Target, an FCP1 homology domain-containing protein from Eubacteriales: MYDGNKIKTEFIKSSSDNLKMKVIFLDVDGVLNSDEYFDKIKNVNICGIESEIDVEKIKLLKKAVDETGANVVLSSSWRYTRNAQYLKELLLRYGINADSTPFIQNERGLEIKQWLLEHPEVEKFVILDDEIFDSYDEVLIKRLIKISNCNGYGYGEGLLSKDIDEIIERLGRKKEKIEKNNEFER

Starting design, a 70-residue minibinder: SKLEISDLTLFQKYRLNRDFEAVLIQNGGENMTDEEKQELLNKVVARAFKDRPGAYFKLSEIMKLMKELN

Predicted starting complex, target first:
């Protein structure tokens, strides 16, 4: 019976609320790091992949995830580099279990739309990105929170508290944040 | 005047390397030596600055340049 995993579904997610998924499609470069970040660390003798992510930006993102109950889905070039696993492990350390969009020739809008097709339970989503891809149609552009100080044209700061406010505004706070998820275990 | 990779900020260098690696992996470039990868990256950067002073490094543009150079 399709209901063979019902206990796991209810244990992991609320029953009826599993049909109302919220998603944050996450770029990384220009969002979780920036010119400002690298200026701050340039006088510290840091090397390796650990220096390429500003963990303060992950903490900001976690705040939005906690407030909205959103799932995080990576849309970044990081998905296809040797450090993809490191990134997922880093996010998980901060309580963010990220999925990834599928590869469709790096056409980011098509990759996002394919993921959405595979997850019809998505009710609301936003896209965090510092650039607008040709494959971003009107539907995706309306969900874009453009980190406008990025994309290599100017000095960027990455993810800011105002962007977290925008994420919460668009996705809405989860209702059970006040009640605890224990109410659905019954 | 011509911009070079040494003119990029540290952020721009890391982002360029990331997008370049992603395109390489998707186009079978994982068999290239680090030296071959760097030489191709230098060509991509030189072409990008030649055609668009002050424009940087969207993933779609890197893909186009790599196809033209290969």
């Amino acid at each position: 019976m399709y209901d063979g995993n019902k206990i796991k579904t209810e244990f992991i997610k609320s029953s009826s609320d599993n049909l109302k998924m919220k998603v944050i499609f996450l770029d990384v470069d220009g969002v979780l790091n920036s010119d400002e970040y690298f200026d701050k660390i340039k006088n510290v003798n840091i090397c390796g992949i650990e220096s390429e992510i500003d963990v303060e930006k992950i903490k900001l993102l976690k705040k939005a995830v906690d407030e909205t109950g959103a799932n995080v889905v990576l849309s970044s070039s990081w998905r296809y580099t040797r450090n993809a696993q490191y990134l997922k492990e880093l996010l998980l350390r901060y309580g963010i279990n990220a999925d990834s969009t599928p590869f469709i020739q790096n056409e980011r809008g098509l990759e996002i739309k394919q993921w959405l097709l595979e997850h019809p339970e998505v009710e609301k989503f936003v896209i965090l990105d510092d650039e607008i891809f040709d494959s971003y149609d009107e539907v995706l552009i309306k969900r874009l929170i453009k980190i406008s100080n990025c994309n290599g044209y100017g000095y960027g700061e990455g993810l800011l508290s105002k962007d977290i406010d925008e994420i919460i505004e668009r996705l809405g706070r989860k209702k059970e944040k006040i009640e605890k998820n224990n109410e659905f275990e019954r | 005047s011509k911009l070079e990779i040494s003119d990029l900020t540290l952020f721009q260098k890391y982002r360029l390397n990331r997008d370049f690696e992603a395109v390489l992996i998707q186009n079978g470039g994982e068999n290239m030596t680090d030296e071959e990868k760097q030489e191709l990256l230098n060509k991509v950067v030189a072409r990008a600055f030649k055609d668009r002073p002050g424009a940087y490094f969207k993933l779609s543009e890197i893909m186009k340049l790599m196809k033209e150079l290969n």

However believable they seem, the structures and binding effects below were all computed, and none was measured.

The first design carried R18L+L59H. In the binder's first helix, R18 had formed salt bridges with target D29 and E52 and rested against W78 and T81, while L59, in the binder's third helix, had touched target F133. The pair ranked far lower than the starting design, and no reliable bound structure emerged. Removing a positive charge from between two carboxylates was a plausible cause, but with both mutations made together, the loss could not be assigned to either.

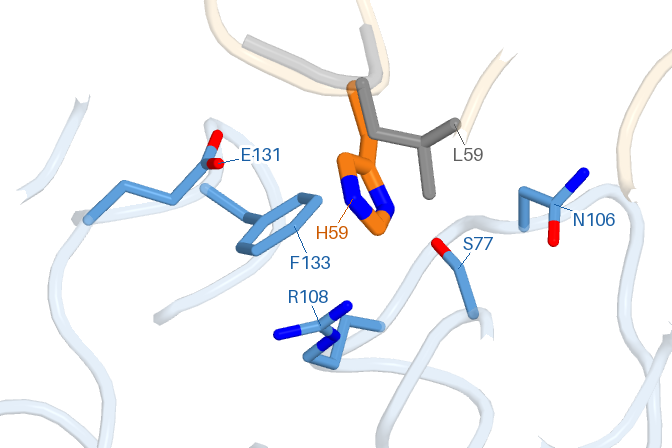
L59H near target N106, E131 and F133, with the variant laid onto the earlier design's pose, the old side chain in gray, the new one in orange and target residues in blue. The close-ups each come from a single predicted structure, whose polar contacts are dashed; the text goes by what most predictions agree on, which may be fewer bonds.

R18V changed only the arginine that had paired with target D29 and E52. Predicted binding was much weaker, and the binder could not be placed with confidence. Valine is short, uncharged and a mediocre helix former, so it probably could neither reach the acids nor cover the target's W78 and T81.

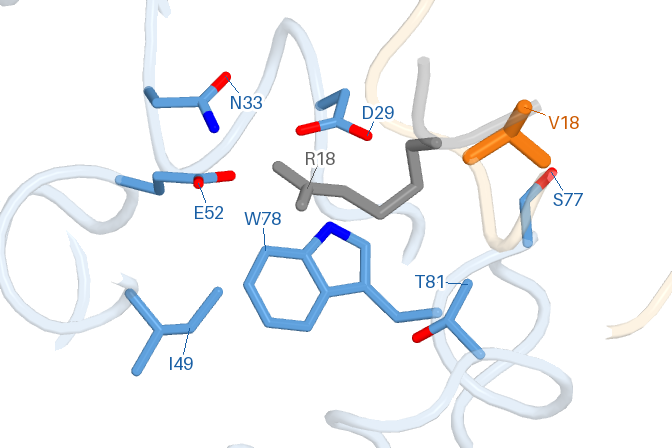
R18V superimposed on the earlier pose, among target D29, E52, W78 and T81.

G29A added a methyl group at a binder loop position that had no lasting contact with the target. It was predicted to be harmless, ranking about level with the start, and was not kept. The alanine also stayed clear of the target. Binder E21 lost its contact with target T81 and its hydrogen bond to the R82 backbone, apparently at little cost.

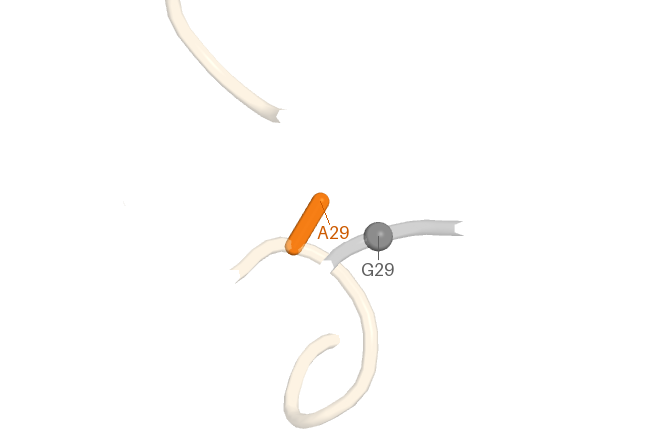
G29A in the binder, with no target residue near enough to draw.

F11M+A22Q altered two positions on the first helix. F11 had been nestled among target D29, G30, N33, S34, D35 and F38, and A22 had sat against target S77. The combination was expected to hurt badly, and it gave no trustworthy pose. Methionine may have been a poor substitute for a flat, rigid ring, or glutamine may have crowded a spot that fitted alanine; this design could not separate the two.

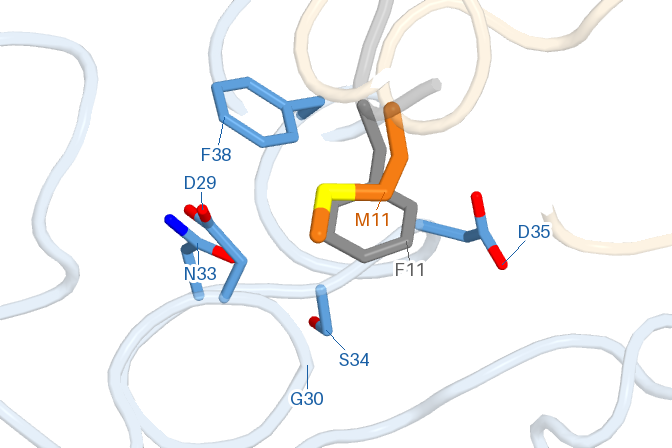
F11M surrounded by target D29, G30, N33, S34, D35 and F38.

Y14S+R18I replaced neighbours one helical turn apart. The tyrosine had leaned on target F38 and E52, and the arginine had bridged target D29 and E52. This design ranked far below the start, with no dependable complex to inspect. Since isoleucine is uncharged and beta-branched like valine, R18I might have been enough to explain that, which left the effect of the serine unknown.

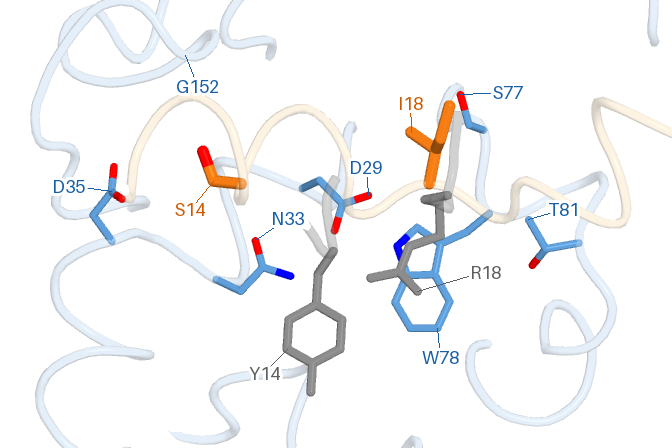
Y14S+R18I overlaid on the earlier pose, near target D29, N33, W78 and T81.

Next came R15H+Q26G. Binder R15 had touched target D29 and made salt bridges with D130 and E131, while binder Q26, further along the same helix, had lain against target Y80 and F103. Together they were predicted to be very harmful, and the binding mode became uncertain. Histidine is shorter than arginine and mostly neutral, and glycine both removes packing surface and tends to loosen a helix, so either could have been responsible.

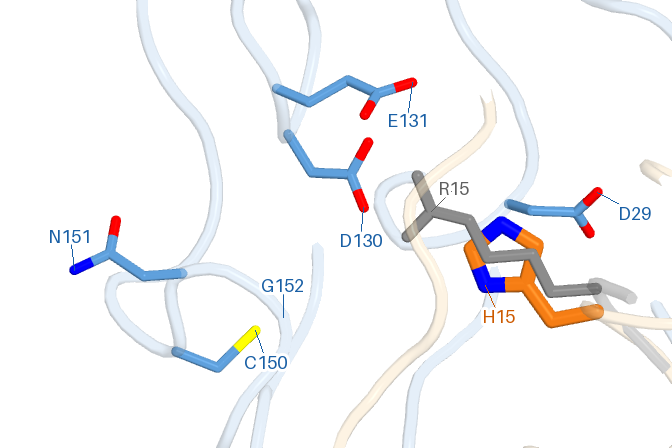
R15H beside target D29, D130, E131 and G152.

R18F put an aromatic ring where the arginine had met target W78 and T81 and the acids D29 and E52. Predicted binding came out far weaker, without a credible docked arrangement. Phenylalanine can pack well against tryptophan but offers carboxylates neither charge nor hydrogen bonds, which suggested that bulk alone was not enough here.

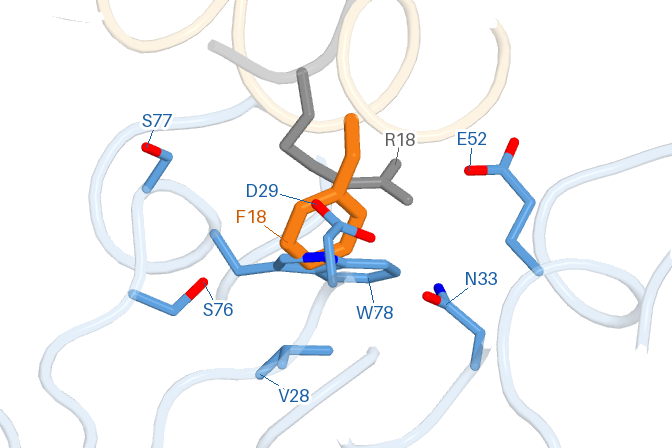
R18F placed on the earlier pose, with target D29, E52, S77 and W78.

F11Q+M63Y exchanged the ring that had sat against target D29, G30, N33 to D35 and F38, along with a third-helix methionine that had touched target N106. The design ranked lower than the start. Q11 hydrogen-bonded to target N33 and still met S34, D35 and F38, but no longer reached D29 or G30. Y63 only grazed target Q105 and N106, and binder E21 lost its hydrogen bond to the target's R82 backbone. Reduced packing at position 11 was a reasonable suspect, though neither mutation was tested alone.

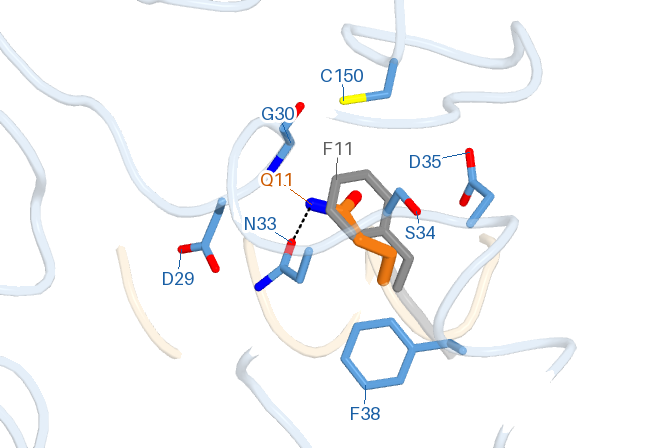
F11Q next to target N33, S34, D35 and F38.

Y14R introduced a positive charge in place of the tyrosine lying against target F38 and E52. Predicted binding was essentially unchanged, so the start remained the best design so far. R14 kept both contacts and added a salt bridge with E52. Perhaps that ion pair only made up for the lost aromatic surface and the cost of ordering a flexible side chain.

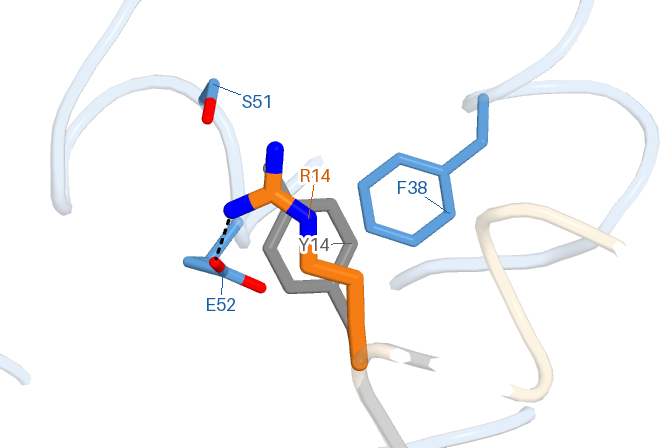
Y14R with target F38, S51 and E52.

E21P affected a first-helix glutamate that had touched target T81 and engaged R82 through packing, a salt bridge and a hydrogen bond to its backbone. It was expected to hurt a great deal, and no convincing pose was found. Proline lacks both the negative charge and the backbone NH that a helix needs, so it may have distorted the main binding helix as well as releasing R82.

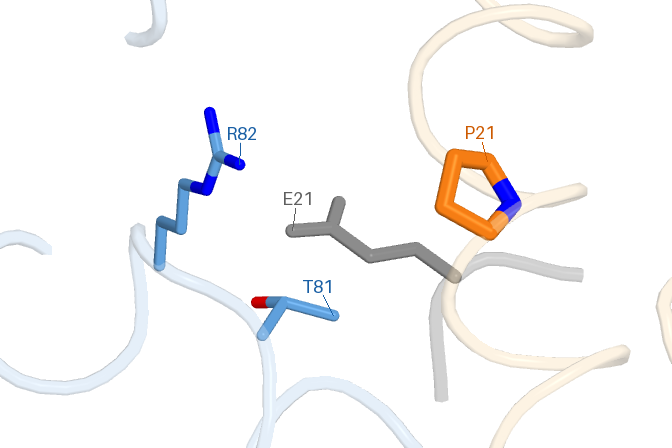
E21P opposite target T81 and R82.

Q12G+R18E combined a mutation at a first-helix position without steady target contacts and a charge reversal at the arginine facing target D29 and E52. The result ranked far lower, and its placement on the target was unresolved. Repulsion between acids seemed the likeliest reason, although a glycine within the helix could have contributed.

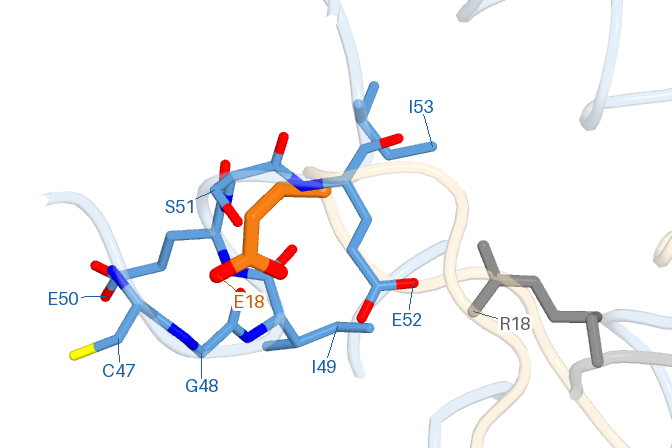
R18E laid onto the earlier pose, alongside the target stretch from C47 to I53.

R18E was then made alone, again replacing the partner of target D29 and E52. It was predicted to be severely harmful and likewise yielded no reliable complex. The glycine was therefore not needed for a large drop. E18 presumably put a third carboxylate where the target already had two.

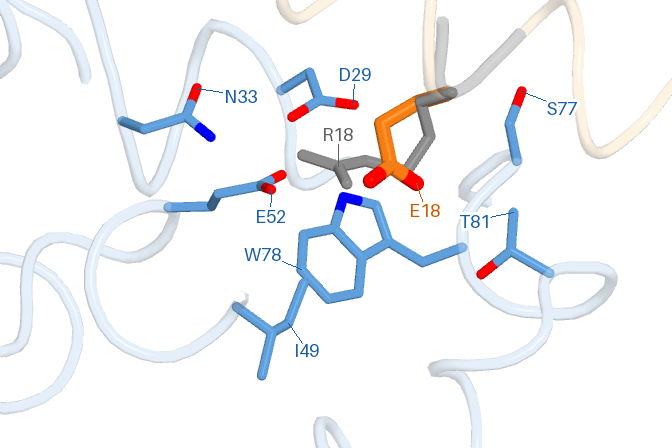
R18E on the earlier pose, amid target D29, E52, S77, W78 and T81.

R18Y offered a ring with a hydroxyl group at the site bounded by target D29, E52, W78 and T81. Predicted binding was much weaker than for the start, and the pose was too uncertain to read contacts from. A neutral hydrogen-bond donor apparently could not stand in for the guanidinium group. Every replacement tried at position 18 had removed the positive charge, the simplest explanation for their shared outcome.

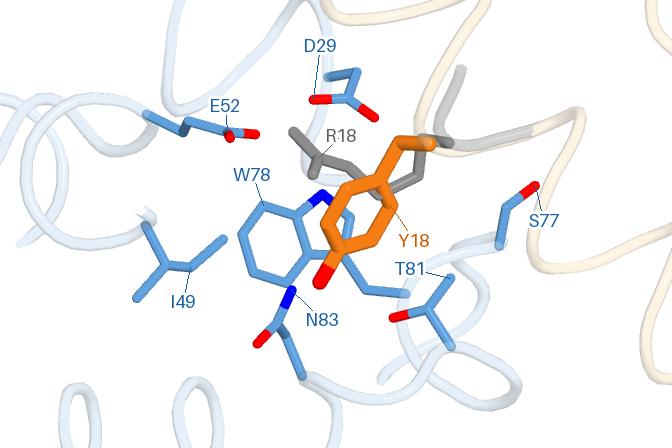
R18Y mapped onto the earlier pose, near target D29, E52, W78 and T81.

R15K kept the charge but shortened the side chain that had touched target D29 and paired with D130 and E131. This design ranked higher and became the best design so far. K15 still touched D29, yet neither salt bridge appeared in this model, and binder E21 lost its hydrogen bond to the target's R82 backbone. The contacts did not explain the gain.

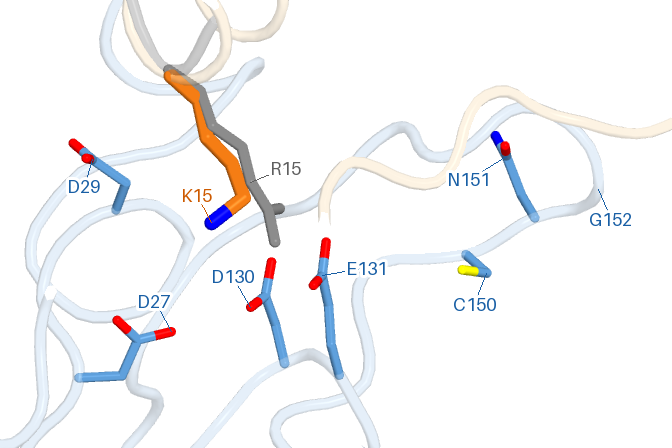
R15K among target D27, D29, D130 and E131.

L10R, added on top of R15K, replaced a leucine near the beginning of the first helix that had rested on target F38. It was predicted to be helpful and was carried forward too. R10 hydrogen-bonded to the F38 backbone and lay along target K42 and I46. Elsewhere, binder Y14 gained packing and a hydrogen bond with target D29, and binder R18 gained a hydrogen bond to target T81 while losing its E52 salt bridge. Binder F11 lost touch with target D29 and G30. Arginine's long stem and polar tip may have suited this spot, though the other rearrangements could also have mattered.

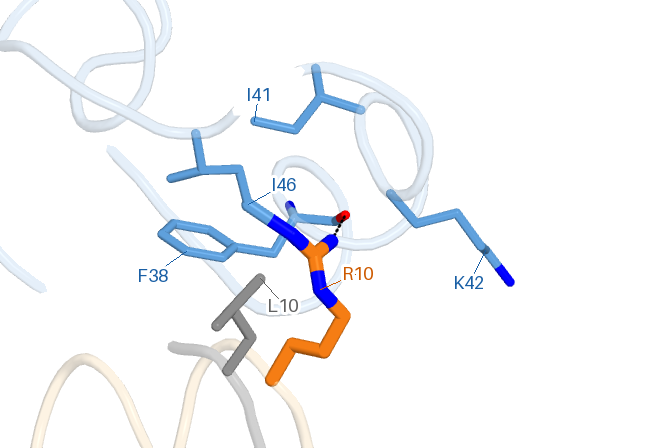
L10R beside target F38, I41, K42 and I46.

Y14K was tried in the L10R+R15K background, where the tyrosine had hydrogen-bonded to target D29 and contacted D29, F38 and E52. Predicted binding was weaker than for the best design so far, which stayed in place. K14 touched F38 and formed a salt bridge with E52, but did not reach D29. Binder R18 lost its hydrogen bond to target T81, and binder S60 lost its hold on target E131 and F133. Those losses seemingly outweighed new contacts from binder R10, F11 and K15 to target F38, G30 and E131, respectively. As with Y14R, an added ion pair brought no net benefit.

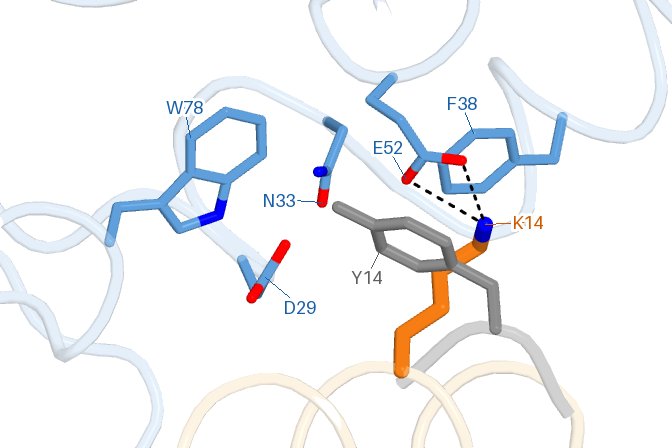
Y14K with target D29, N33, F38, E52 and W78.

Y14K+Q26A was also built on L10R+R15K. There, Y14 had contacted target D29, F38 and E52, while Q26 had touched target F103 and Q105 and hydrogen-bonded to the Q105 backbone. The pair was expected to help, and both mutations were kept. The binder shifted on the target, with A26 against target Y80 and F103, and K14 against target F38 and E52, salt-bridged to the latter. Binder T9, R10 and F11 gained packing with target D35, F38 and D29, respectively. In exchange, F11 left target N33, and the hydrogen bonds from R10 to target F38 and from R18 to target T81 disappeared. Because Y14K alone had ranked lower, the difference pointed to Q26A, at least in the presence of K14. A small, helix-favoring alanine may have let the helix settle better against the two aromatic rings.

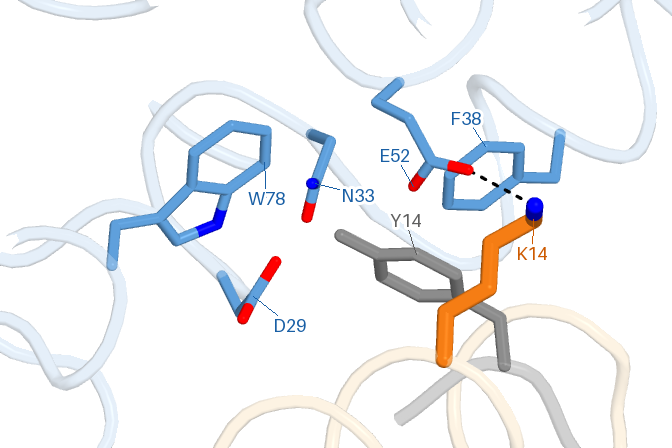
The Y14K mutation of this pair, near target D29, F38, E52 and W78.

The best design overall was L10R+Y14K+R15K+Q26A, which ranked far higher than the start and had a confidently predicted interface: SKLEISDLTRFQKKKLNRDFEAVLIANGGENMTDEEKQELLNKVVARAFKDRPGAYFKLSEIMKLMKELN

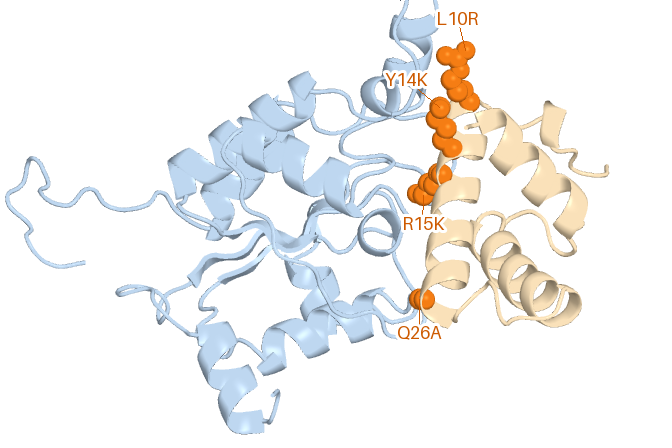
The whole final complex, with the target in pale blue, the binder in pale orange and side chains that differ from the start as orange spheres.

For this target, the predictions favored a binder helix that presented positive charges to an acidic surface and packed against aromatic residues at either end. The clearest requirement was arginine at binder position 18, which in the final model paired with target D29 and E52 and lay against S77, W78 and T81. Lysine ranked above arginine at position 15 and ultimately paired with target D130 and E131, while arginine ranked above leucine at position 10, beside target F38. More charge was not automatically better, since a basic residue at position 14 was neutral or harmful alone and was retained only alongside Q26A.

The top-ranked designs also kept binder F11 against the target's S34, D35 and F38, binder E21 opposite target R82, and a small A22 by target S77, although positions 11 and 22 were changed only in double mutants. With K14 present, alanine was favored at position 26, facing target Y80 and F103. The predictions argued most strongly against aliphatic, aromatic or acidic replacements for R18 and against proline at position 21. Glycine in the binding helix also deserved caution, but it was only ever tried together with the loss of an interface arginine.